Designing a minibinder for a TNase-like domain

The target is a TNase-like domain-containing protein from Alphaproteobacteria, and the sequence shown may be just one domain of it.

Target sequence: MTSPAAAPAQSLAAGACRAIDGDTLRCGEERVRLLGIDAAEKKGHCRQGRVCAPGNPEAHRAALQRLVSARITIMPVKRDRYGRMVAIVQSAGGINLSCAMLAEGASYVARWDDRKMIWRSCASTVRRANHL

The binder is a helical minibinder of 93 residues.

Starting sequence: ESAEEILKRFKKIIKEMKKDYKLIKKIASKKYPSEVRKIKRALKNAIKLYKIAKRLAKKDPNSPEFKEAVENYQKVAINFFAIVQIVLSRLEQ

Backbone model:
């Protein structure tokens, strides 16, 4: 099977998506999961056992909602086993939303960070690359 | 990747974090004091977790405790850089 290139980035107008929680958007019929992070979850809504991602779930959802109130760009990476599009999502001005949610206290999950794209976006370019 | 390689990389990352904290403290303390405090706290926590991981690796580098310390270090380190990136972005606006 030929390996498909990553799907092309999509620019979506302000308000095209709403935050379901701190790491998942609904954009029309599509569910979009932010690459590499796990936002806080209500008790009982995380995987069986005990370890829910820490933090305030509504605070994380509200933070993501504020970030998507402006134009965003979605760069699909893959689909997960639940059919969600896992993506890099950027706000206007190029802020990676996974990185912004990490600043809000979402948990980094290294094994979900395909090719360390989130790590590199947050960690390696800030000082020397851009003088932003 | 071996435990030794992981710890070497973590030590290098801590050196980078210290440089970034010095810069952010200098340029952002007046306008973003809360963020500077969070960055300082994350740096201290990363150093603590590095020391814990180093001790655990000497005992048993294959232990679940070592793996957990590594994961926690990564979470704290990327949180540090995420806050730094957001602060720098805001200062440029």
């Amino acid at each position: 099977m030929t390996s498909p290139a990553a799907a092309p980035a999509q620019s979506l107008a302000a308000g095209a998506c709403r935050a379901i929680d701190g790491d998942t958007l609904r954009c029309g019929e599509e569910r979009v999961r932010l690459l590499g992070i796990d936002a806080a979850e209500k008790k009982g809504h995380c995987r069986q056992g005990r370890v829910c991602a820490p933090g305030n779930p509504e605070a994380h959802r509200a933070a993501l909602q504020r970030l998507v109130s402006a134009r965003i760009t979605i760069m699909p990476v893959k689909r997960d086993r639940y059919g969600r599009m896992v993506a890099i999502v950027q706000s206007a001005g190029g802020i990676n939303l996974s990185c912004a949610m990490l600043a809000e206290g979402a948990s980094y999950v290294a094994r979900w960070d395909d090719r360390k794209m989130i790590w590199r976006s947050c960690a390696s370019t800030v000082r020397r690359a851009n003088h932003l | 990747e071996s435990a030794e390689e992981i710890l070497k990389r973590f030590k290098k990352i801590i050196k980078e974090m210290k440089k970034d904290y010095k810069l952010i403290k200098k340029i952002a303390s007046k306008k973003y004091p809360s963020e500077v405090r969070k960055i300082k706290r994350a740096l201290k926590n990363a150093i603590k977790l590095y020391k814990i991981a180093k001790r655990l690796a000497k005992k048993d580098p294959n232990s679940p405790e070592f793996k957990e310390a590594v994961e926690n270090y990564q979470k704290v380190a990327i949180n540090f850089f995420a806050i730094v990136q957001i602060v720098l972005s805001r200062l440029e606006q």

The site combines helical target residues, including C99, L102, A103, W119, C122 and A123, with loop residues such as A106, Y108, T125 and V126. At the start, the binder meets it mainly through helix 3. Binder I78 and A82 rest on nonpolar side chains, while binder N79 and Q85 hydrogen-bond to the backbone of target L102 and S121, respectively.

Nothing here is measured in a lab: both the structures and the effects are computed predictions. Substitutions always refer to the binder, and each design is compared with the baseline, the best design up to that point.

Design 1. K19Y in helix 1, with I78W and Q85I in helix 3, is predicted to be strongly deleterious. No reliable complex emerges, so only the old contacts offer clues. Binder K19 has no steady partner, but I78 sits among target L102, Y108, I118, W119 and C122, where tryptophan may be too bulky. Isoleucine at 85 also cannot make glutamine's side-chain hydrogen bond. The starting design remains the baseline.

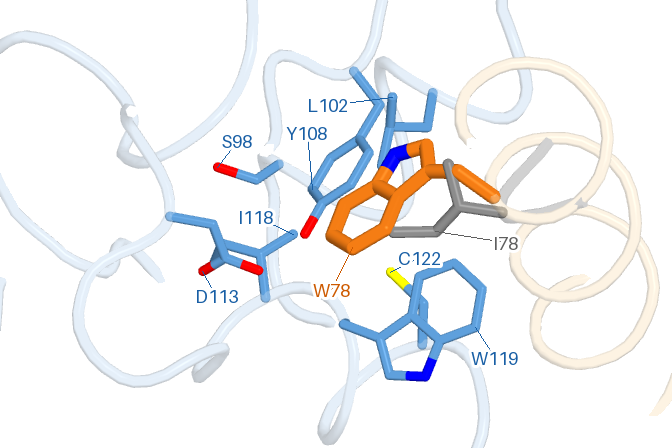
I78W laid onto the earlier pose near target L102, Y108, W119 and C122, with the old side chain gray, the new one orange and target residues blue. Only one of the repeated predictions is pictured each time, with dashes for its possible hydrogen bonds; only those that persist from model to model count as bonds in the text.

Design 2. With D20E, A82M and L88M, predicted affinity is lower. The binder adopts a different pose. Its residue 82 leaves target C99, L102 and A103 for target M75 and I88, suggesting that methionine does not fit where alanine does. In helix 1, binder E20 gains a salt bridge with target R120, while binder residue 88 still has no steady contact. The substitutions are discarded.

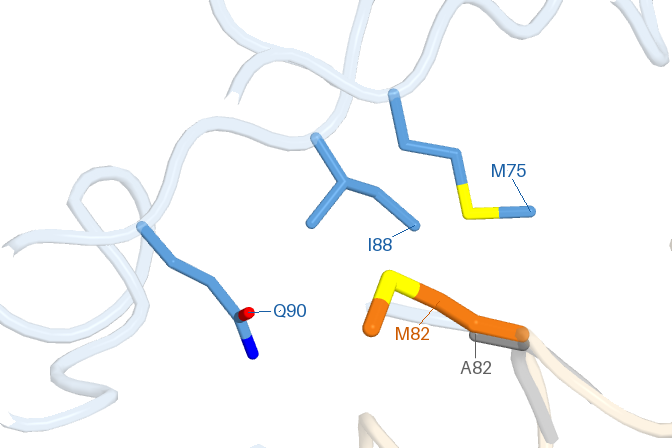
A82M near target M75, I88 and Q90, with the old binder laid onto the new pose.

Design 3. I83K and Q85E together are predicted to diminish binding sharply. The binder cannot be placed with confidence. In the baseline, its I83 touches target A103, a nonpolar spot that offers little to a charged lysine. Glutamate at 85, unlike glutamine, cannot donate a hydrogen bond to the backbone of target S121. Either could be responsible, and neither is kept.

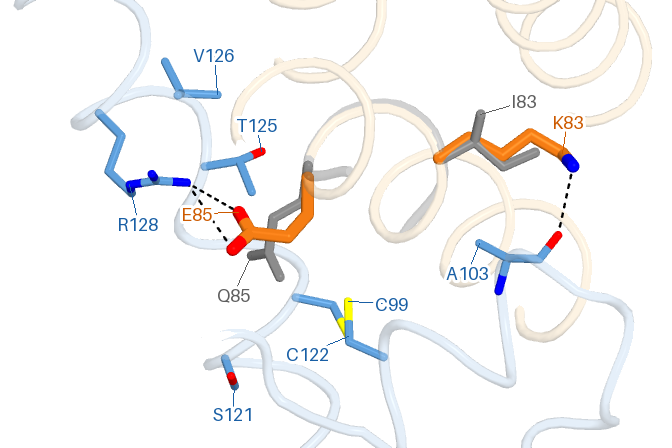
Q85E and I83K with target C99, A103, S121 and C122.

Design 4. The combination of Q74E, I78V and N79Q is predicted to be beneficial. Binder E74 keeps target Y108 and also reaches W119. The smaller V78 gives up target I118 but retains L102, Y108, W119 and C122, so it may let helix 3 settle more comfortably. Binder Q79 loses the hydrogen bond to target L102 and only grazes L102 and G105. The credit cannot be divided, and all three enter the baseline.

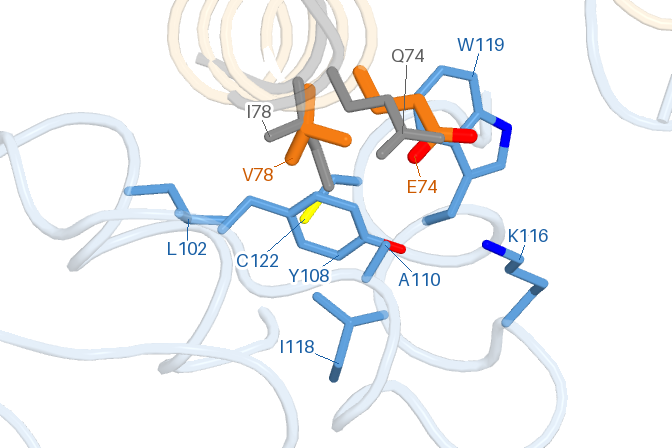
I78V and Q74E with target L102, Y108, I118, W119 and C122.

Design 5. K75N with E92K is predicted to boost binding. Binder N75 still lies against target Y108 and now hydrogen-bonds to its backbone, a job well suited to a short amide. Elsewhere, binder Q79 gains a bond to the backbone of target A106, and binder D20 meets target V126. Residue 92 has no steady contact before or after, making K75N the likelier cause, though it is not tested alone. Both are carried forward.

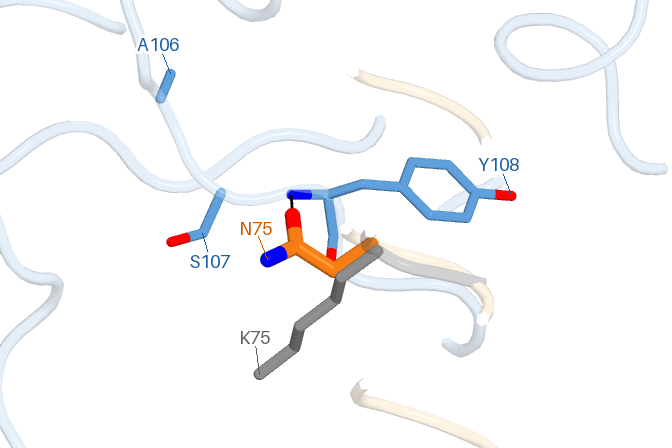
K75N beside target A106, S107 and Y108.

Design 6. V78T plus Q85W is predicted to bind much worse. Threonine is about the size of valine but carries a hydroxyl, and it keeps target Y108 and W119 while losing L102 and C122. Polarity may be unwelcome in that nonpolar hollow. Binder Q85, which in this baseline bonds to the backbone of target S121 and C122 and touches T125, becomes a tryptophan lying against I95 and C99. Binder D20 also loses target V126. The baseline stands.

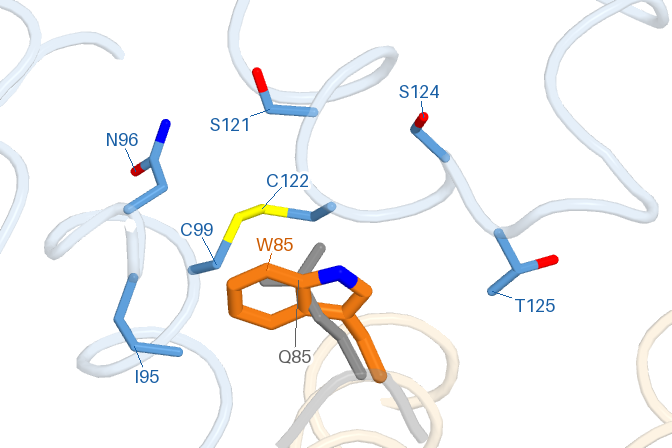
Q85W with target I95, C99, S121 and C122.

Design 7. Pairing Q79F with Q85R is predicted to be very harmful. Binder F79 touches target G105 but cannot replace the hydrogen bond to A106. R85 bonds to the backbone of target S121 and S124, and binder D20 trades target V126 for a salt bridge with R127. Meanwhile, binder A77 loses target W119 and V78 loses C122, so the new polar contacts seem to come with a looser center. Neither substitution is retained.

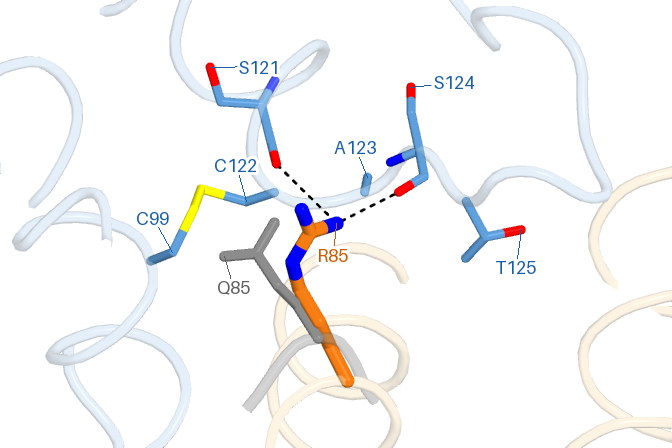
Q85R with target S121, C122 and S124.

Design 8. With K12N, E74F and Q79G, predicted affinity is far lower. Binder residue 12, in helix 1, has no steady contact in either form. F74 shifts from target Y108 to W119, and G79 has no side chain to reach A106. Binder N75 also stops resting against target Y108, and V78 loses C122. The hold on the target's A106 to Y108 loop appears weakened, and glycine may also destabilize helix 3. The baseline is unchanged.

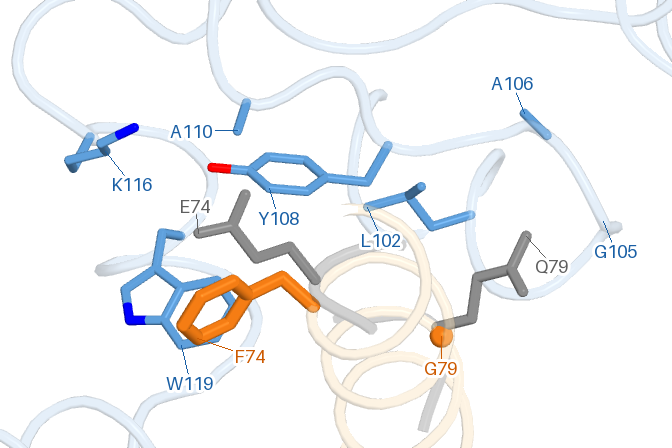
E74F and Q79G with target G105, A106, Y108 and W119.

Design 9. E74Q together with F81Y is predicted to be neutral. Binder Q74 keeps target Y108 and adds L132, including a backbone hydrogen bond, while Y81 extends from target A123 to W119 and V126. In helix 1, R9 and I13 pick up target H131 and L132, respectively. However, binder I13 and A77 lose target W119, and V78 loses L102. Gains and losses may simply cancel, and the pair is not adopted.

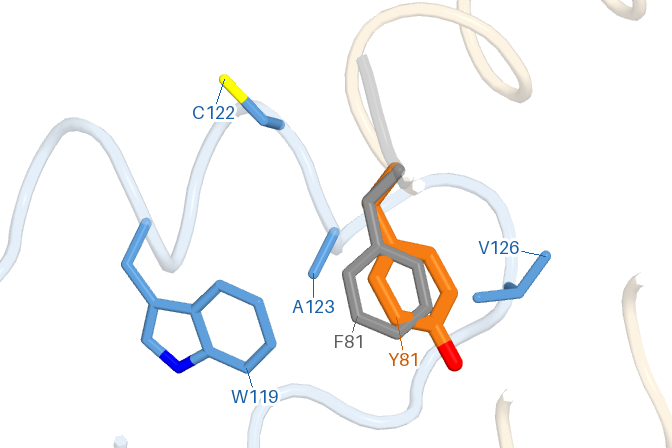
F81Y with target W119, C122, A123 and V126.

Design 10. F81K with Q85L is predicted to bind worse. Binder K81 keeps target A123 and reaches W119, but it brings a charge to a nonpolar surface previously covered by an aromatic ring. L85 exchanges glutamine's backbone hydrogen bonds for contact with target I95 and C99, while keeping T125. This design alone cannot show which substitution is costly, and it is set aside.

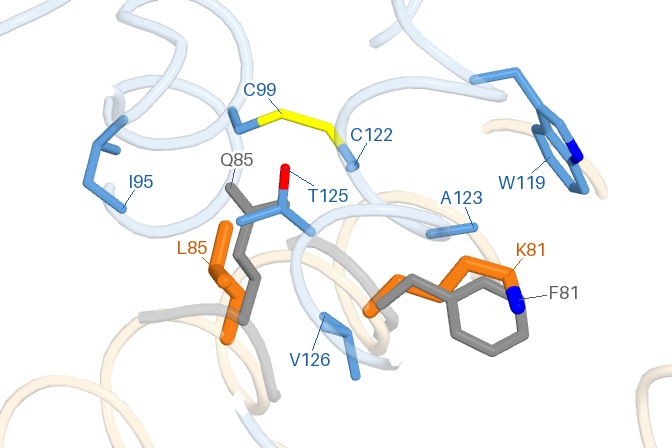
Q85L and F81K with target I95, C99, W119, A123 and T125.

Design 11. V78G and Q79Y are predicted to be highly deleterious as a pair. There is no trustworthy pose to inspect. Glycine removes the side chain that sits among target L102, Y108, W119 and C122, probably leaving a cavity. Tyrosine replaces the amide that bonds to target A106 with a much bulkier ring. Both are dropped.

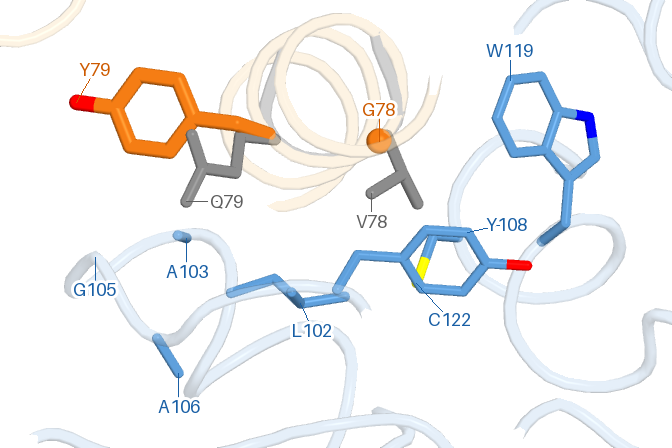
V78G and Q79Y laid onto the earlier pose near target L102, A106, Y108 and W119.

Design 12. Combining A82Y with Q85L is predicted to diminish binding greatly. The prediction yields no dependable arrangement of the two proteins. Binder A82 lies close against target C99, L102 and A103, where tyrosine would probably hold the helices apart, in line with the shifted pose seen with methionine. The share due to L85 is unknown. The baseline stays.

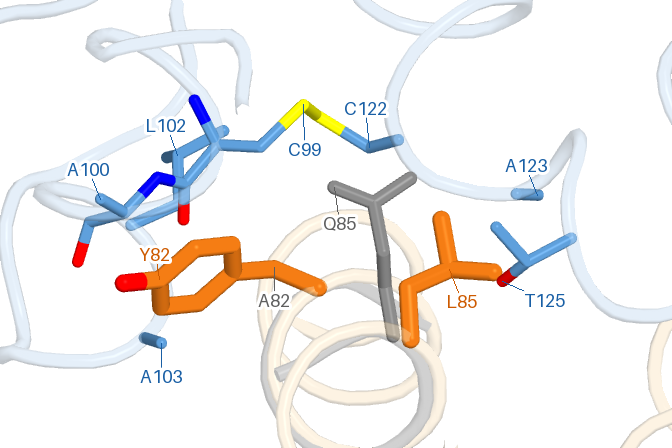
A82Y and Q85L laid onto the earlier pose near target C99, L102, A103 and T125.

Design 13. N75F with A77W is predicted to bind far worse. The binder's position is again uncertain. Phenylalanine cannot make the hydrogen bond from binder N75 to the backbone of target Y108, and tryptophan at 77 may crowd target W119, which alanine already touches. Neither is carried forward.

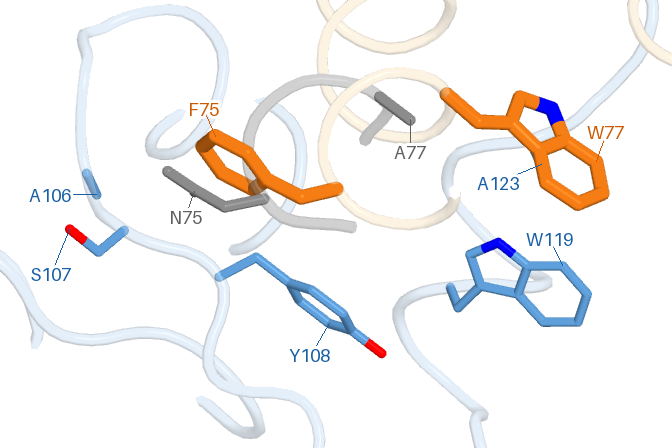
N75F and A77W with target S107, Y108 and W119.

Design 14. For I13E with F81K, predicted affinity is much lower. Both new side chains touch target W119, but K81 no longer meets A123, and binder I86 loses target A100. Two nonpolar residues have become charged beside the same tryptophan, and shielding those charges from water is probably costly. The baseline is retained.

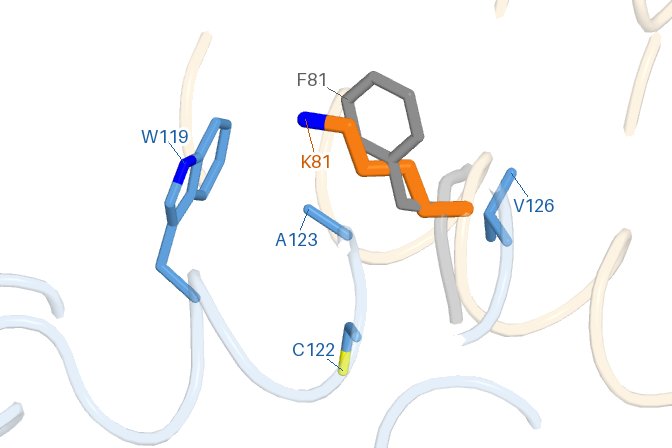
F81K with target W119, C122, A123 and V126.

Design 15. F81M and Q85T are jointly predicted to be harmful. Binder M81 touches target W119 and C122 as well as A123, though a flexible chain may cover them less well than a ring. The shorter T85 keeps the backbone bond to target C122 but loses S121 and T125, and binder D20 loses target V126. The contacts do not single out a cause, and both substitutions are discarded.

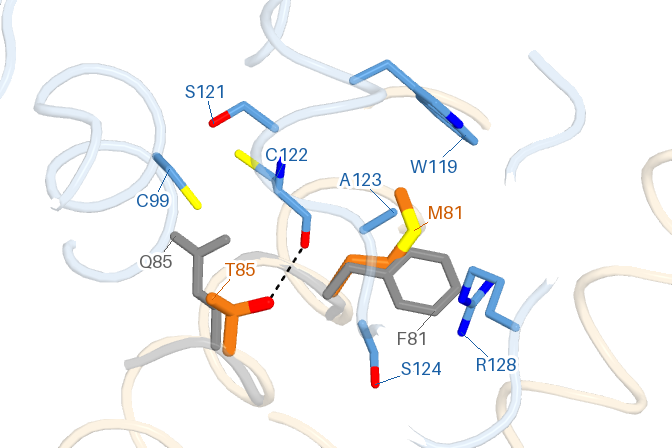
Q85T and F81M with target W119, S121, C122 and A123.

Design 16. D20R with Q85L is predicted to be helpful. Binder R20 exchanges aspartate's contact with target V126 for a hydrogen bond to the backbone of T125. Helix 1 engages further, with R9 and I13 meeting target L132 and E16 meeting V126. Binder L85 gives up glutamine's hydrogen bonds and rests on nonpolar target C99. Since Q85L also appears in designs 10 and 12, their losses may stem from F81K and A82Y, or leucine may need R20 alongside it. Both substitutions join the baseline.

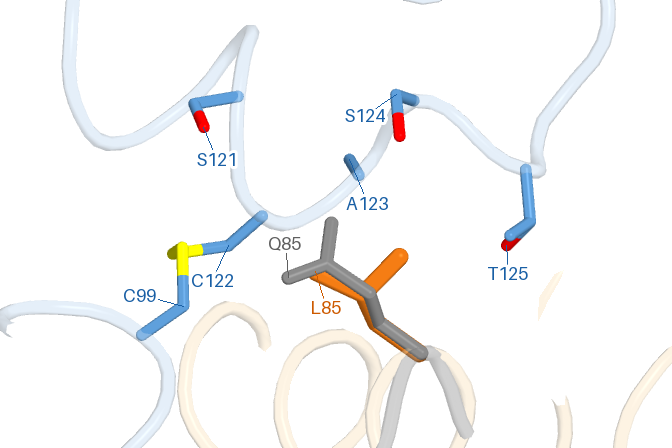
Q85L with target C99, S121, C122 and T125.

Design 16 is the best overall, with a confidently modelled interface, and is predicted to bind far better than the starting design. It carries D20R, Q74E, K75N, I78V, N79Q, Q85L and E92K.

Final sequence: ESAEEILKRFKKIIKEMKKRYKLIKKIASKKYPSEVRKIKRALKNAIKLYKIAKRLAKKDPNSPEFKEAVENYENVAVQFFAIVLIVLSRLKQ

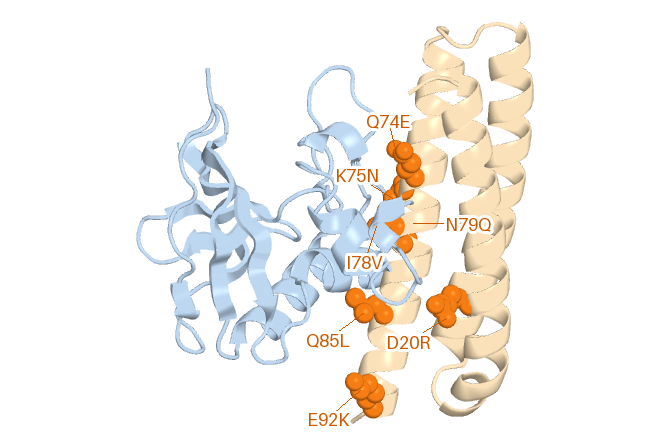
The whole final complex, with the target pale blue, the binder pale orange and side chains that differ from the start as orange spheres.

Because every design changes several residues, the lessons for individual positions are inferences. The predictions favor a compact, nonpolar center on binder helix 3: valine at 78 among target L102, Y108, W119 and C122, alanine at 77 against W119, and alanine at 82 against C99, L102 and A103. Around it, they favor an aromatic ring at binder 81, nonpolar I13 beside target W119, and I83 and I86 over target A103.

At the edges, the predictions favor polar side chains that reach the target's backbone: binder N75 to Y108, Q79 to A106 and R20 to T125. Binder 74 appears to accept glutamate or glutamine beside target Y108, and 85 accepts glutamine or, alongside R20, leucine.

They argue against bulky residues at binder 77, 78 and 82, glycine or threonine at 78, charges at 13, 81 and 83, and replacing the amides at 75 and 79 with rings. New salt bridges or extra contacts do not by themselves raise predicted affinity, particularly when the nonpolar center loosens.